The target is a response regulator from Clostridium beijerinckii, possibly a single domain of it.

Target sequence: MYGVLIADDEPLMRASLKVMISKVEGFEVLYSVGSGEQAVEICKNNKIDIVFMDIMMPGESGIESSKKIYTINPSTTIFIVSSYNSFDFAIEALKTKVKEYISKPVSFSQIEKLLSNYKDENQNVKSEIEGNKYDSLLLIIKEKITKKCIMKFLR

Starting binder sequence: MSNSDIELYAYDEDDGVRVEVYKVKDDGEDILLFSVYRDGDDDYYFYTLNDPDISPEEALERAKEYLN

Backbone model:
Amino acid sequence: MYGVLIADDEPLMRASLKVMISKVEGFEVLYSVGSGEQAVEICKNNKIDIVFMDIMMPGESGIESSKKIYTINPSTTIFIVSSYNSFDFAIEALKTKVKEYISKPVSFSQIEKLLSNYKDENQNVKSEIEGNKYDSLLLIIKEKITKKCIMKFLR
Amino acid sequence: MSNSDIELYAYDEDDGVRVEVYKVKDDGEDILLFSVYRDGDDDYYFYTLNDPDISPEEALERAKEYLN
């Protein structure tokens, strides 16, 4: 049973991910929080196998929080989650004011694939690739396969 | 287990279309989500209902409006 943390400031997204993850065997949502700061604190004090981290949150960005979580425990797998509209508006918000975002739901099959791939990789001997930095906002710290699944969420 | 946070609030299956409405407890609030699954679809998504006091029957009607 793998422990999951969800970090997203939108209750709709947290609830959607809870339902989707609950349909996949072997995973349990242990914490669901509205900020990156809370996610970091939970990872300091608890063993978390997987974090679903939104980019756009008030206060600390999901990117910065993900870096901190990796420092706390490099074995924690972090999935960056962004809807197509949220990503575009996140970029614009860094450059201009944005008054409104339109959130799109995350697809179940994409969540199922991410979690299934995670199980397969954790049952196998992993090859460590240190210093693997990828400038895409869609990252799995250890593998590129999730990048394809996350890109489908952006439809 | 986190299943206690999730309730299947309403359900309908007719003419190859399945509609599921969930009530999810999050941070002390109830959030209504729905999915619509059609024959031939590879996937499904969750959407919100903006009325947390809506009846199960009305929730199904609102969810079906997403079919056009």

No experimental measurements stand behind these structures and binding effects; all are computational predictions.

The starting binder, which has no reliably modelled position on the target, is the first template, meaning the best design so far. What does N3D+F46K, a pair of loop mutations, do to it?

Prediction: The variant underperforms in silico and is dropped. Its position is also uncertain, and neither mutation can be blamed individually.

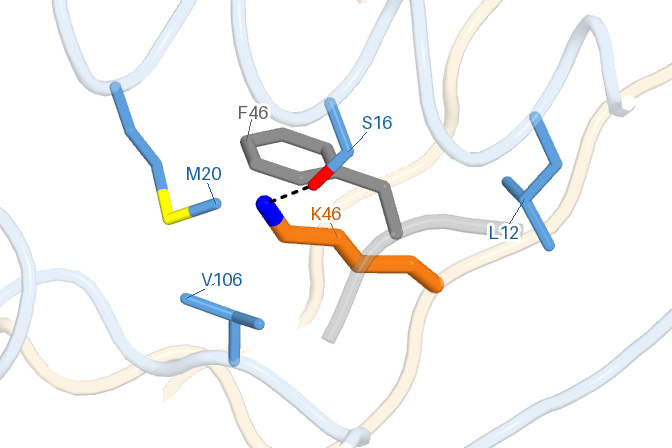
F46K near target L12, S16, M20 and V106, with the old binder laid onto the new pose (old side chain gray, new orange, target residues blue). Here and below, any dashes link polar atoms that lie close in one sampled model; a bond that most other predictions lack is treated as absent in the text.

Binder loop residue Y44 has no dependable contacts. How does Y44K, trading a ring for a positive charge, compare?

Prediction: It underperforms, so the template stays. With neither design confidently placed, contacts offer no explanation.

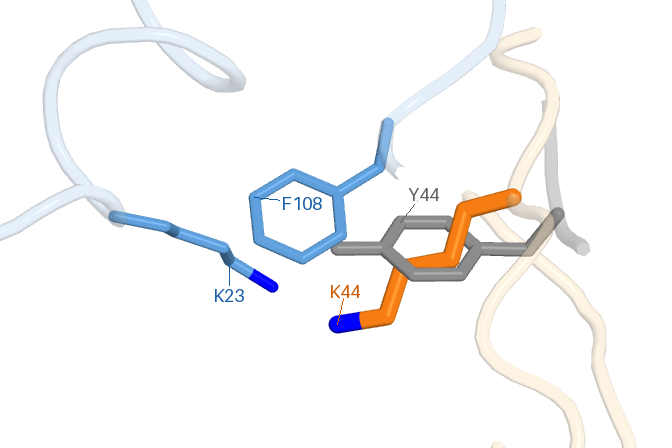
Y44K with target K23 and F108, the old binder laid onto the new pose.

L33, on the binder's third strand, likewise has no established partners. What follows from L33M?

Prediction: Methionine underperforms leucine and is not kept. The binding position remains unresolved, leaving the cause unknown.

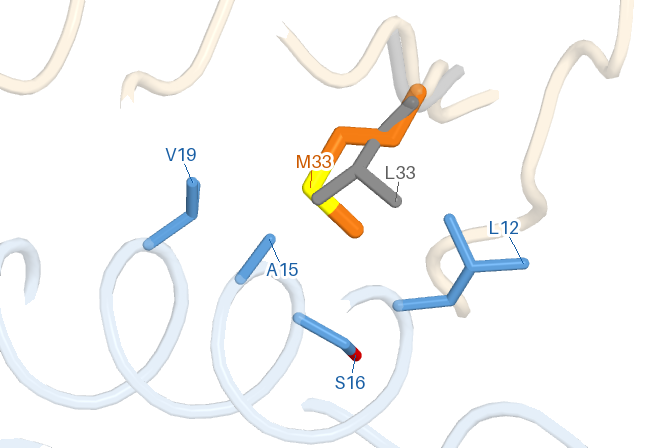
L33M with target L12, A15, S16 and V19.

What happens with F46L, which makes an aromatic binder loop residue with no reliable contacts smaller and aliphatic?

Prediction: This variant outperforms the start and becomes the template. The binder now docks confidently, with L46 against S16, V19 and M20 of a target helix. Leucine probably fits this largely nonpolar patch better than a rigid ring does.

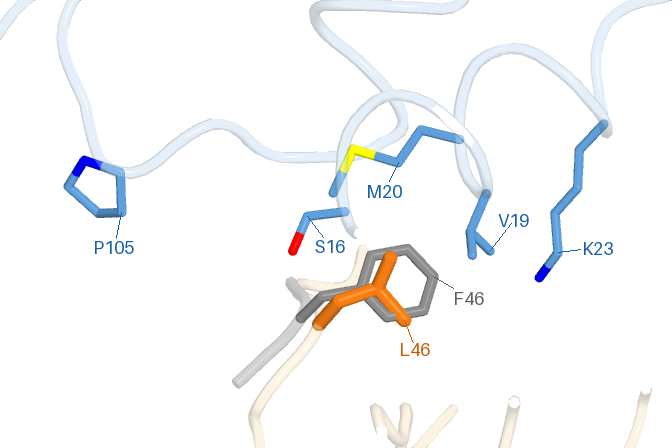
F46L with target S16, V19, M20, K23 and P105.

E20, on the binder's second strand, forms a salt bridge with target K23. What is the effect of E20W?

Prediction: The variant underperforms by a wide margin and is discarded. The binder can no longer be placed with confidence. Tryptophan cannot pair with the lysine's charge, and its bulk may add to the damage.

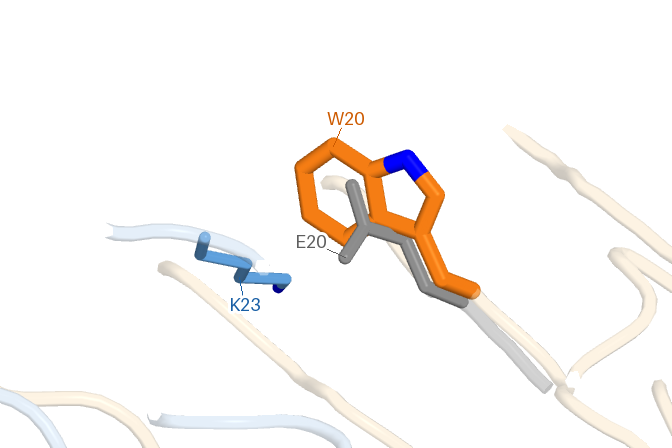
E20W and target K23, the variant laid onto the earlier pose.

Binder loop residue D43 hydrogen-bonds to target S107 and S109 and to the backbone of F108 and S109, and also rests against S109. How does D43N fare?

Prediction: It underperforms, and D43 stays. The docking becomes uncertain. A carboxylate suits the backbone NH groups exposed at the start of a helix, and a neutral amide may serve less well in this arrangement.

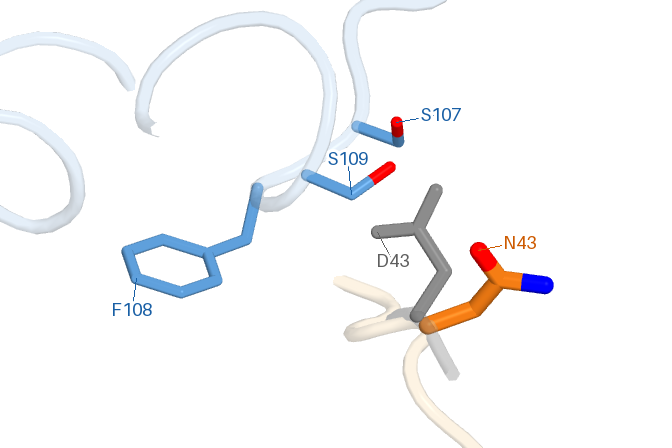
D43N with target S107, F108 and S109, the variant laid onto the earlier pose.

I6, on the binder's first strand, lies against target K18 and V19. What does I6M do?

Prediction: Methionine underperforms severely and is rejected. No reliable docking remains. A long, flexible side chain may support the strand and its contacts less well than a compact, β-branched one.

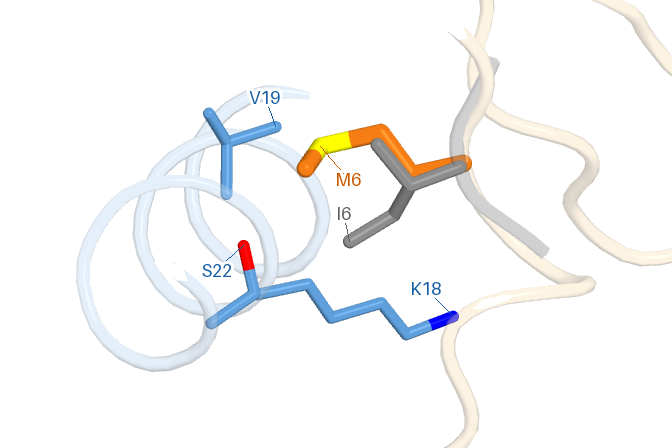
I6M with target K18, V19 and S22, the variant laid onto the earlier pose.

K25, on the binder's second strand, hydrogen-bonds through its backbone to target K18. What comes of the charge reversal K25E?

Prediction: The two are about level, and the template keeps K25. Glutamate makes the same backbone bond, which likely explains why the side chain matters little.

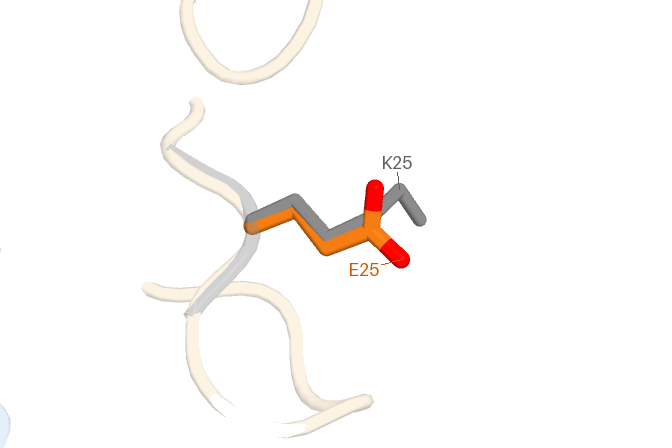
K25E, the old binder laid onto the new pose, with no target residue close enough to draw.

Binder Y44 now hydrogen-bonds to target K23, touches K23 and F108, and shares a backbone-to-backbone hydrogen bond with F108. How does Y44F, removing the hydroxyl, compare?

Prediction: Phenylalanine outperforms tyrosine here and is carried forward. The hydrogen bond to target K23 goes, but the other contacts hold and the ring also reaches M20. The added nonpolar contact may outweigh the lost bond.

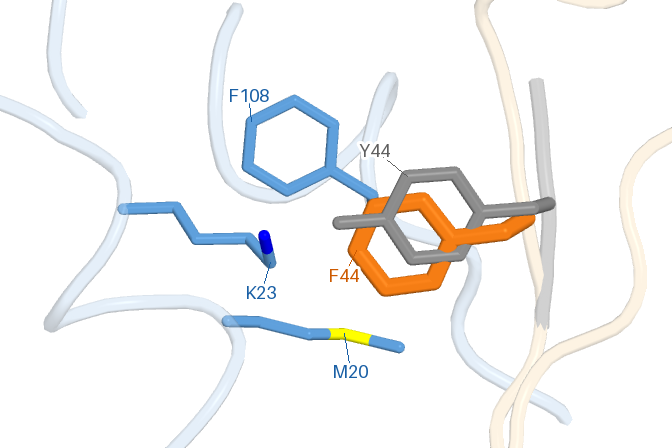
Y44F with target M20, K23 and F108.

D26, on the binder's second strand, leans on target R14, forms salt bridges with R14 and K18, and hydrogen-bonds to S32. What does the longer side chain of D26E do?

Prediction: The variant outperforms the template and replaces it. E26 keeps those interactions and also touches target P11, while binder D27 gains a salt bridge with R14. The extra methylene plausibly lets both acids settle around this basic patch.

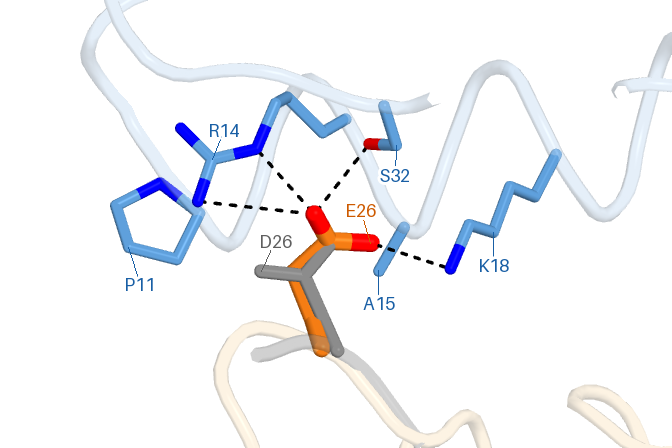
D26E with target P11, R14, A15, K18 and S32.

Binder I6 still sits against target K18 and V19. What about I6V?

Prediction: Valine performs about as well, and I6 is retained. It touches the same target residues. Alongside the methionine result, this suggests that a branched shape matters more than isoleucine's extra carbon.

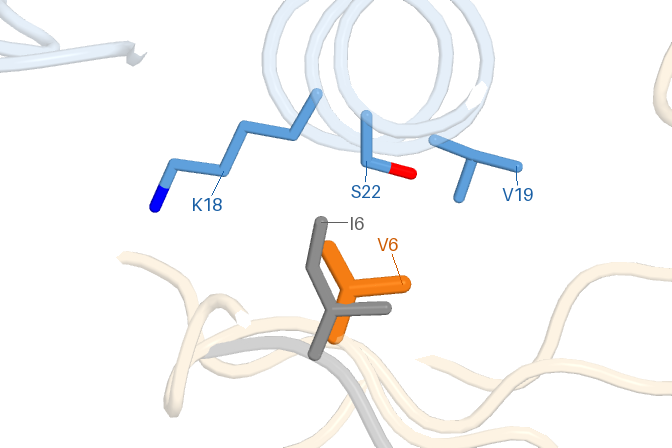
I6V with target K18, V19 and S22.

Binder L46 covers target S16, V19 and M20. What happens when L46E puts an acid there?

Prediction: Glutamate underperforms heavily and is set aside. It keeps these neighbours and hydrogen-bonds to target S16, and binder Y37 gains a hydrogen bond to target K23. However, binder F44 loses its backbone bond with target F108, and binder Y45 leaves target P105 and V106. Burying a charge on a nonpolar patch probably unsettles the loop.

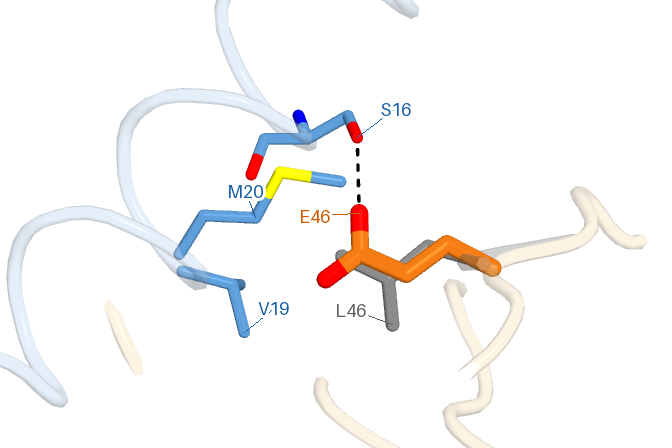
L46E with target S16, V19 and M20.

Binder loop residue T48 touches target L12. How does T48N fare?

Prediction: It outperforms the template and is adopted. N48 touches the same leucine, so the contacts do not account for the gain.

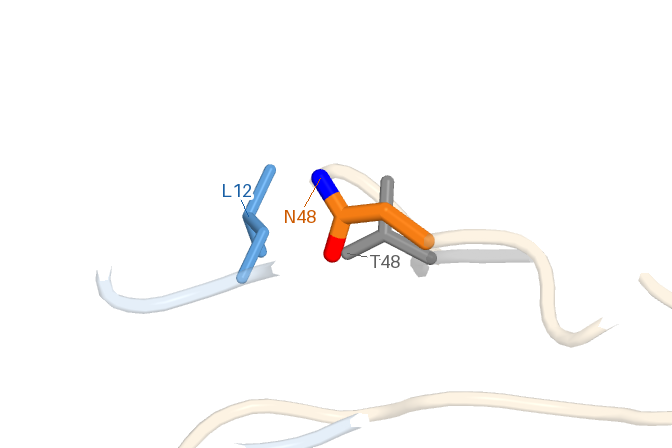
T48N with target L12.

Binder loop residue D42 only grazes target F108. What does D42K change?

Prediction: Performance is essentially unchanged, and the template keeps D42. The lysine also just brushes target F108, apparently finding no partner for its charge.

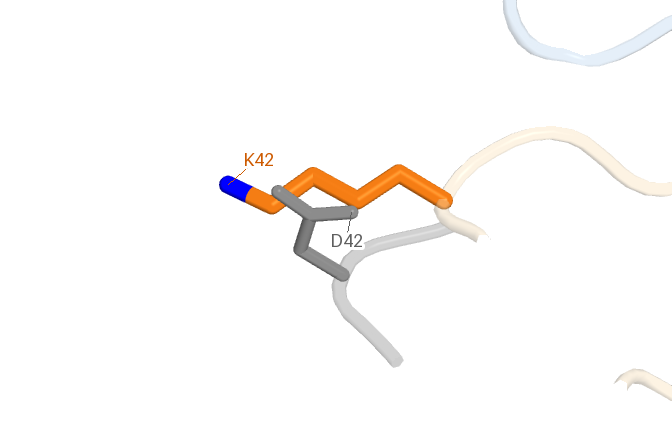
D42K, with no target residue close enough to draw.

Binder D42 grazes target F108, while binder F44 contacts target M20, K23 and F108 and bonds to the F108 backbone. What results from D42K+F44Y?

Prediction: Together they outperform the template, and both are carried forward. K42 lies against target F108, S109 and E112, forming a salt bridge with E112 and a backbone-to-backbone bond with S109. Y44 hydrogen-bonds to target K23 and keeps its F108 interactions, but stops resting on M20 and K23. Binder D43 gives up its bonds to the backbone of target F108 and S109 and its close fit against S109. Since D42K alone was neutral and phenylalanine earlier beat tyrosine, the gain may come from the pair reseating the loop, though F44Y was not tried alone on this template.

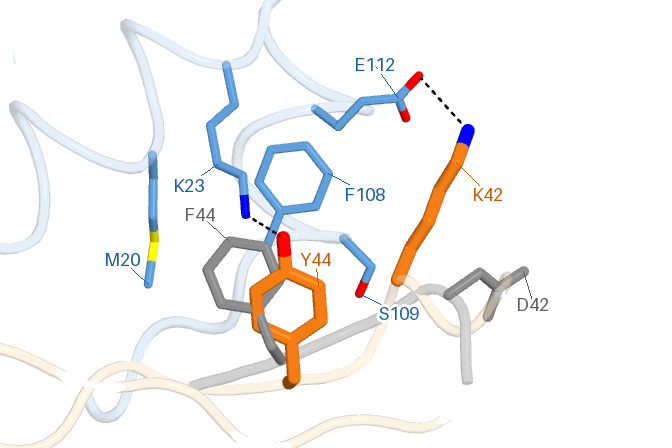
D42K+F44Y with target M20, K23, F108, S109 and E112.

Binder Y45 rests along the target loop of P105, V106 and S107. How does Y45L compare?

Prediction: It roughly matches the template, which keeps Y45. Leucine loses target V106 but still covers P105 and S107, suggesting that a ring is not essential here.

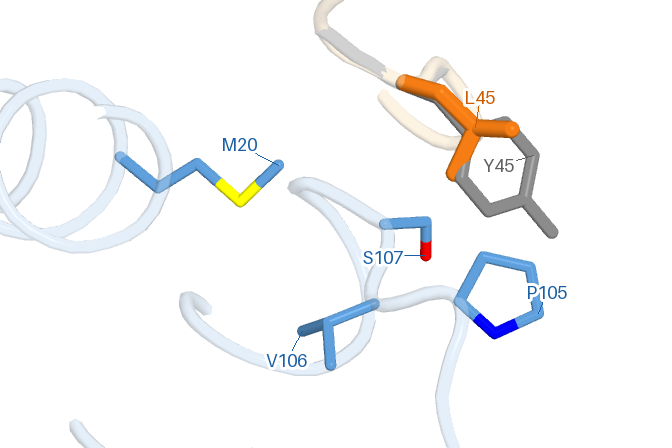
Y45L with target M20, P105, V106 and S107.

Binder loop residue D27 makes a salt bridge with target R14. What is the effect of D27W?

Prediction: The variant drastically underperforms and is abandoned. Its position on the target becomes unreliable. Losing the charge pair, crowding by the large ring, or both could be responsible.

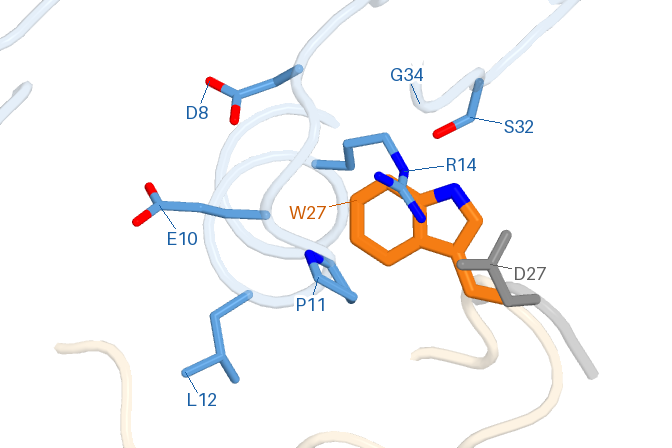
D27W with target D8, E10, P11, L12, R14, S32 and G34, the variant laid onto the earlier pose.

Binder L33 now lies against target A15 and S16. What does the similarly sized but polar L33N do?

Prediction: Asparagine greatly underperforms, so L33 remains. N33 hydrogen-bonds to target S16 but loses the snug fit on the helix. Binder K42 comes away from target F108 and S109, binder D43 regains its bonds to their backbone, and binder Y22 touches target K23. These gains apparently cannot compensate for losing leucine's nonpolar fit and the hold of K42.

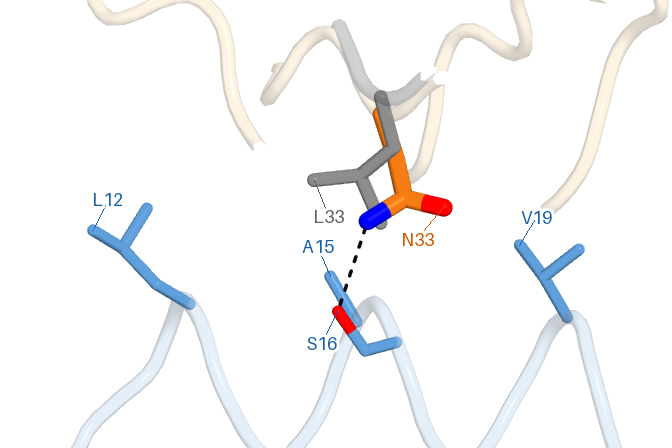
L33N with target L12, A15, S16 and V19.

In the current template, binder D43 hydrogen-bonds to target S107 and S109. How does D43N fare in this setting?

Prediction: There is little difference, and D43 is kept. N43 bonds only to target S107. The mutation may cost less than before because the aspartate no longer binds the target backbone.

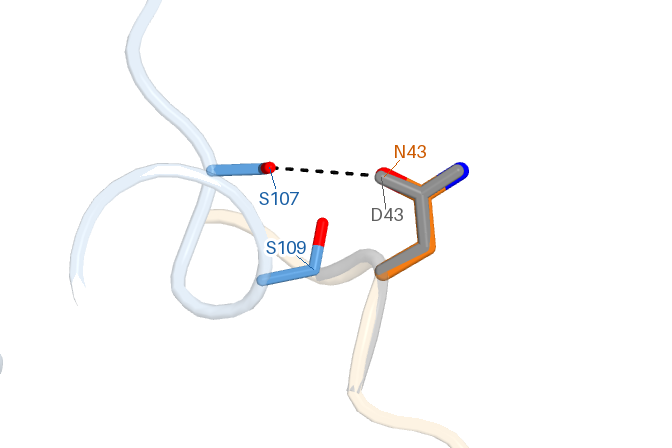
D43N with target S107 and S109.

The best design overall is the template produced by D42K+F44Y. It differs from the start by D26E+D42K+F46L+T48N, with tyrosine restored at position 44. It far outperforms the start in silico and has a confidently predicted interface.

Final binder sequence: MSNSDIELYAYDEDDGVRVEVYKVKEDGEDILLFSVYRDGDKDYYLYNLNDPDISPEEALERAKEYLN

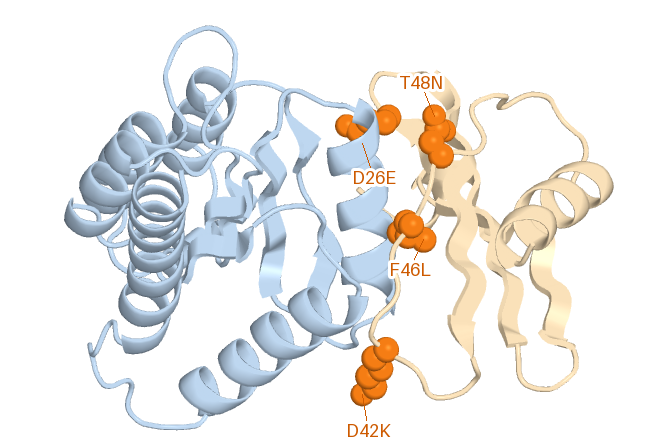
The final complex, target pale blue and binder pale orange, with side chains that differ from the start as orange spheres.

For this target, the predictions favor compact nonpolar side chains along the helix bearing A15, S16, V19 and M20: leucine at binder positions 46 and 33, and isoleucine or valine at 6. Binder Y22, V24 and I31 also cover this helix, though they were not varied. Asparagine is preferred to threonine at binder position 48, beside target L12.

The predictions also favor acids facing the target's basic residues: binder E20 for K23, E26 for R14 and K18, and D27 for R14, with the untested D5 also pairing with K18. Near target F108 and E112, they favor an aromatic residue at binder position 44, best as tyrosine combined with K42. Binder positions 25 and 45 tolerate the changes tried, as does 43 once that pair is present.

The choices to avoid, according to the predictions, are a charged residue at binder position 46, asparagine at 33, tryptophan in place of the acids at 20 or 27, and methionine at 6. Methionine at 33 and lysine at 44 are also disfavored, though both were tried only before the binder docked reliably. A new hydrogen bond to target S16 did not make up for replacing either leucine.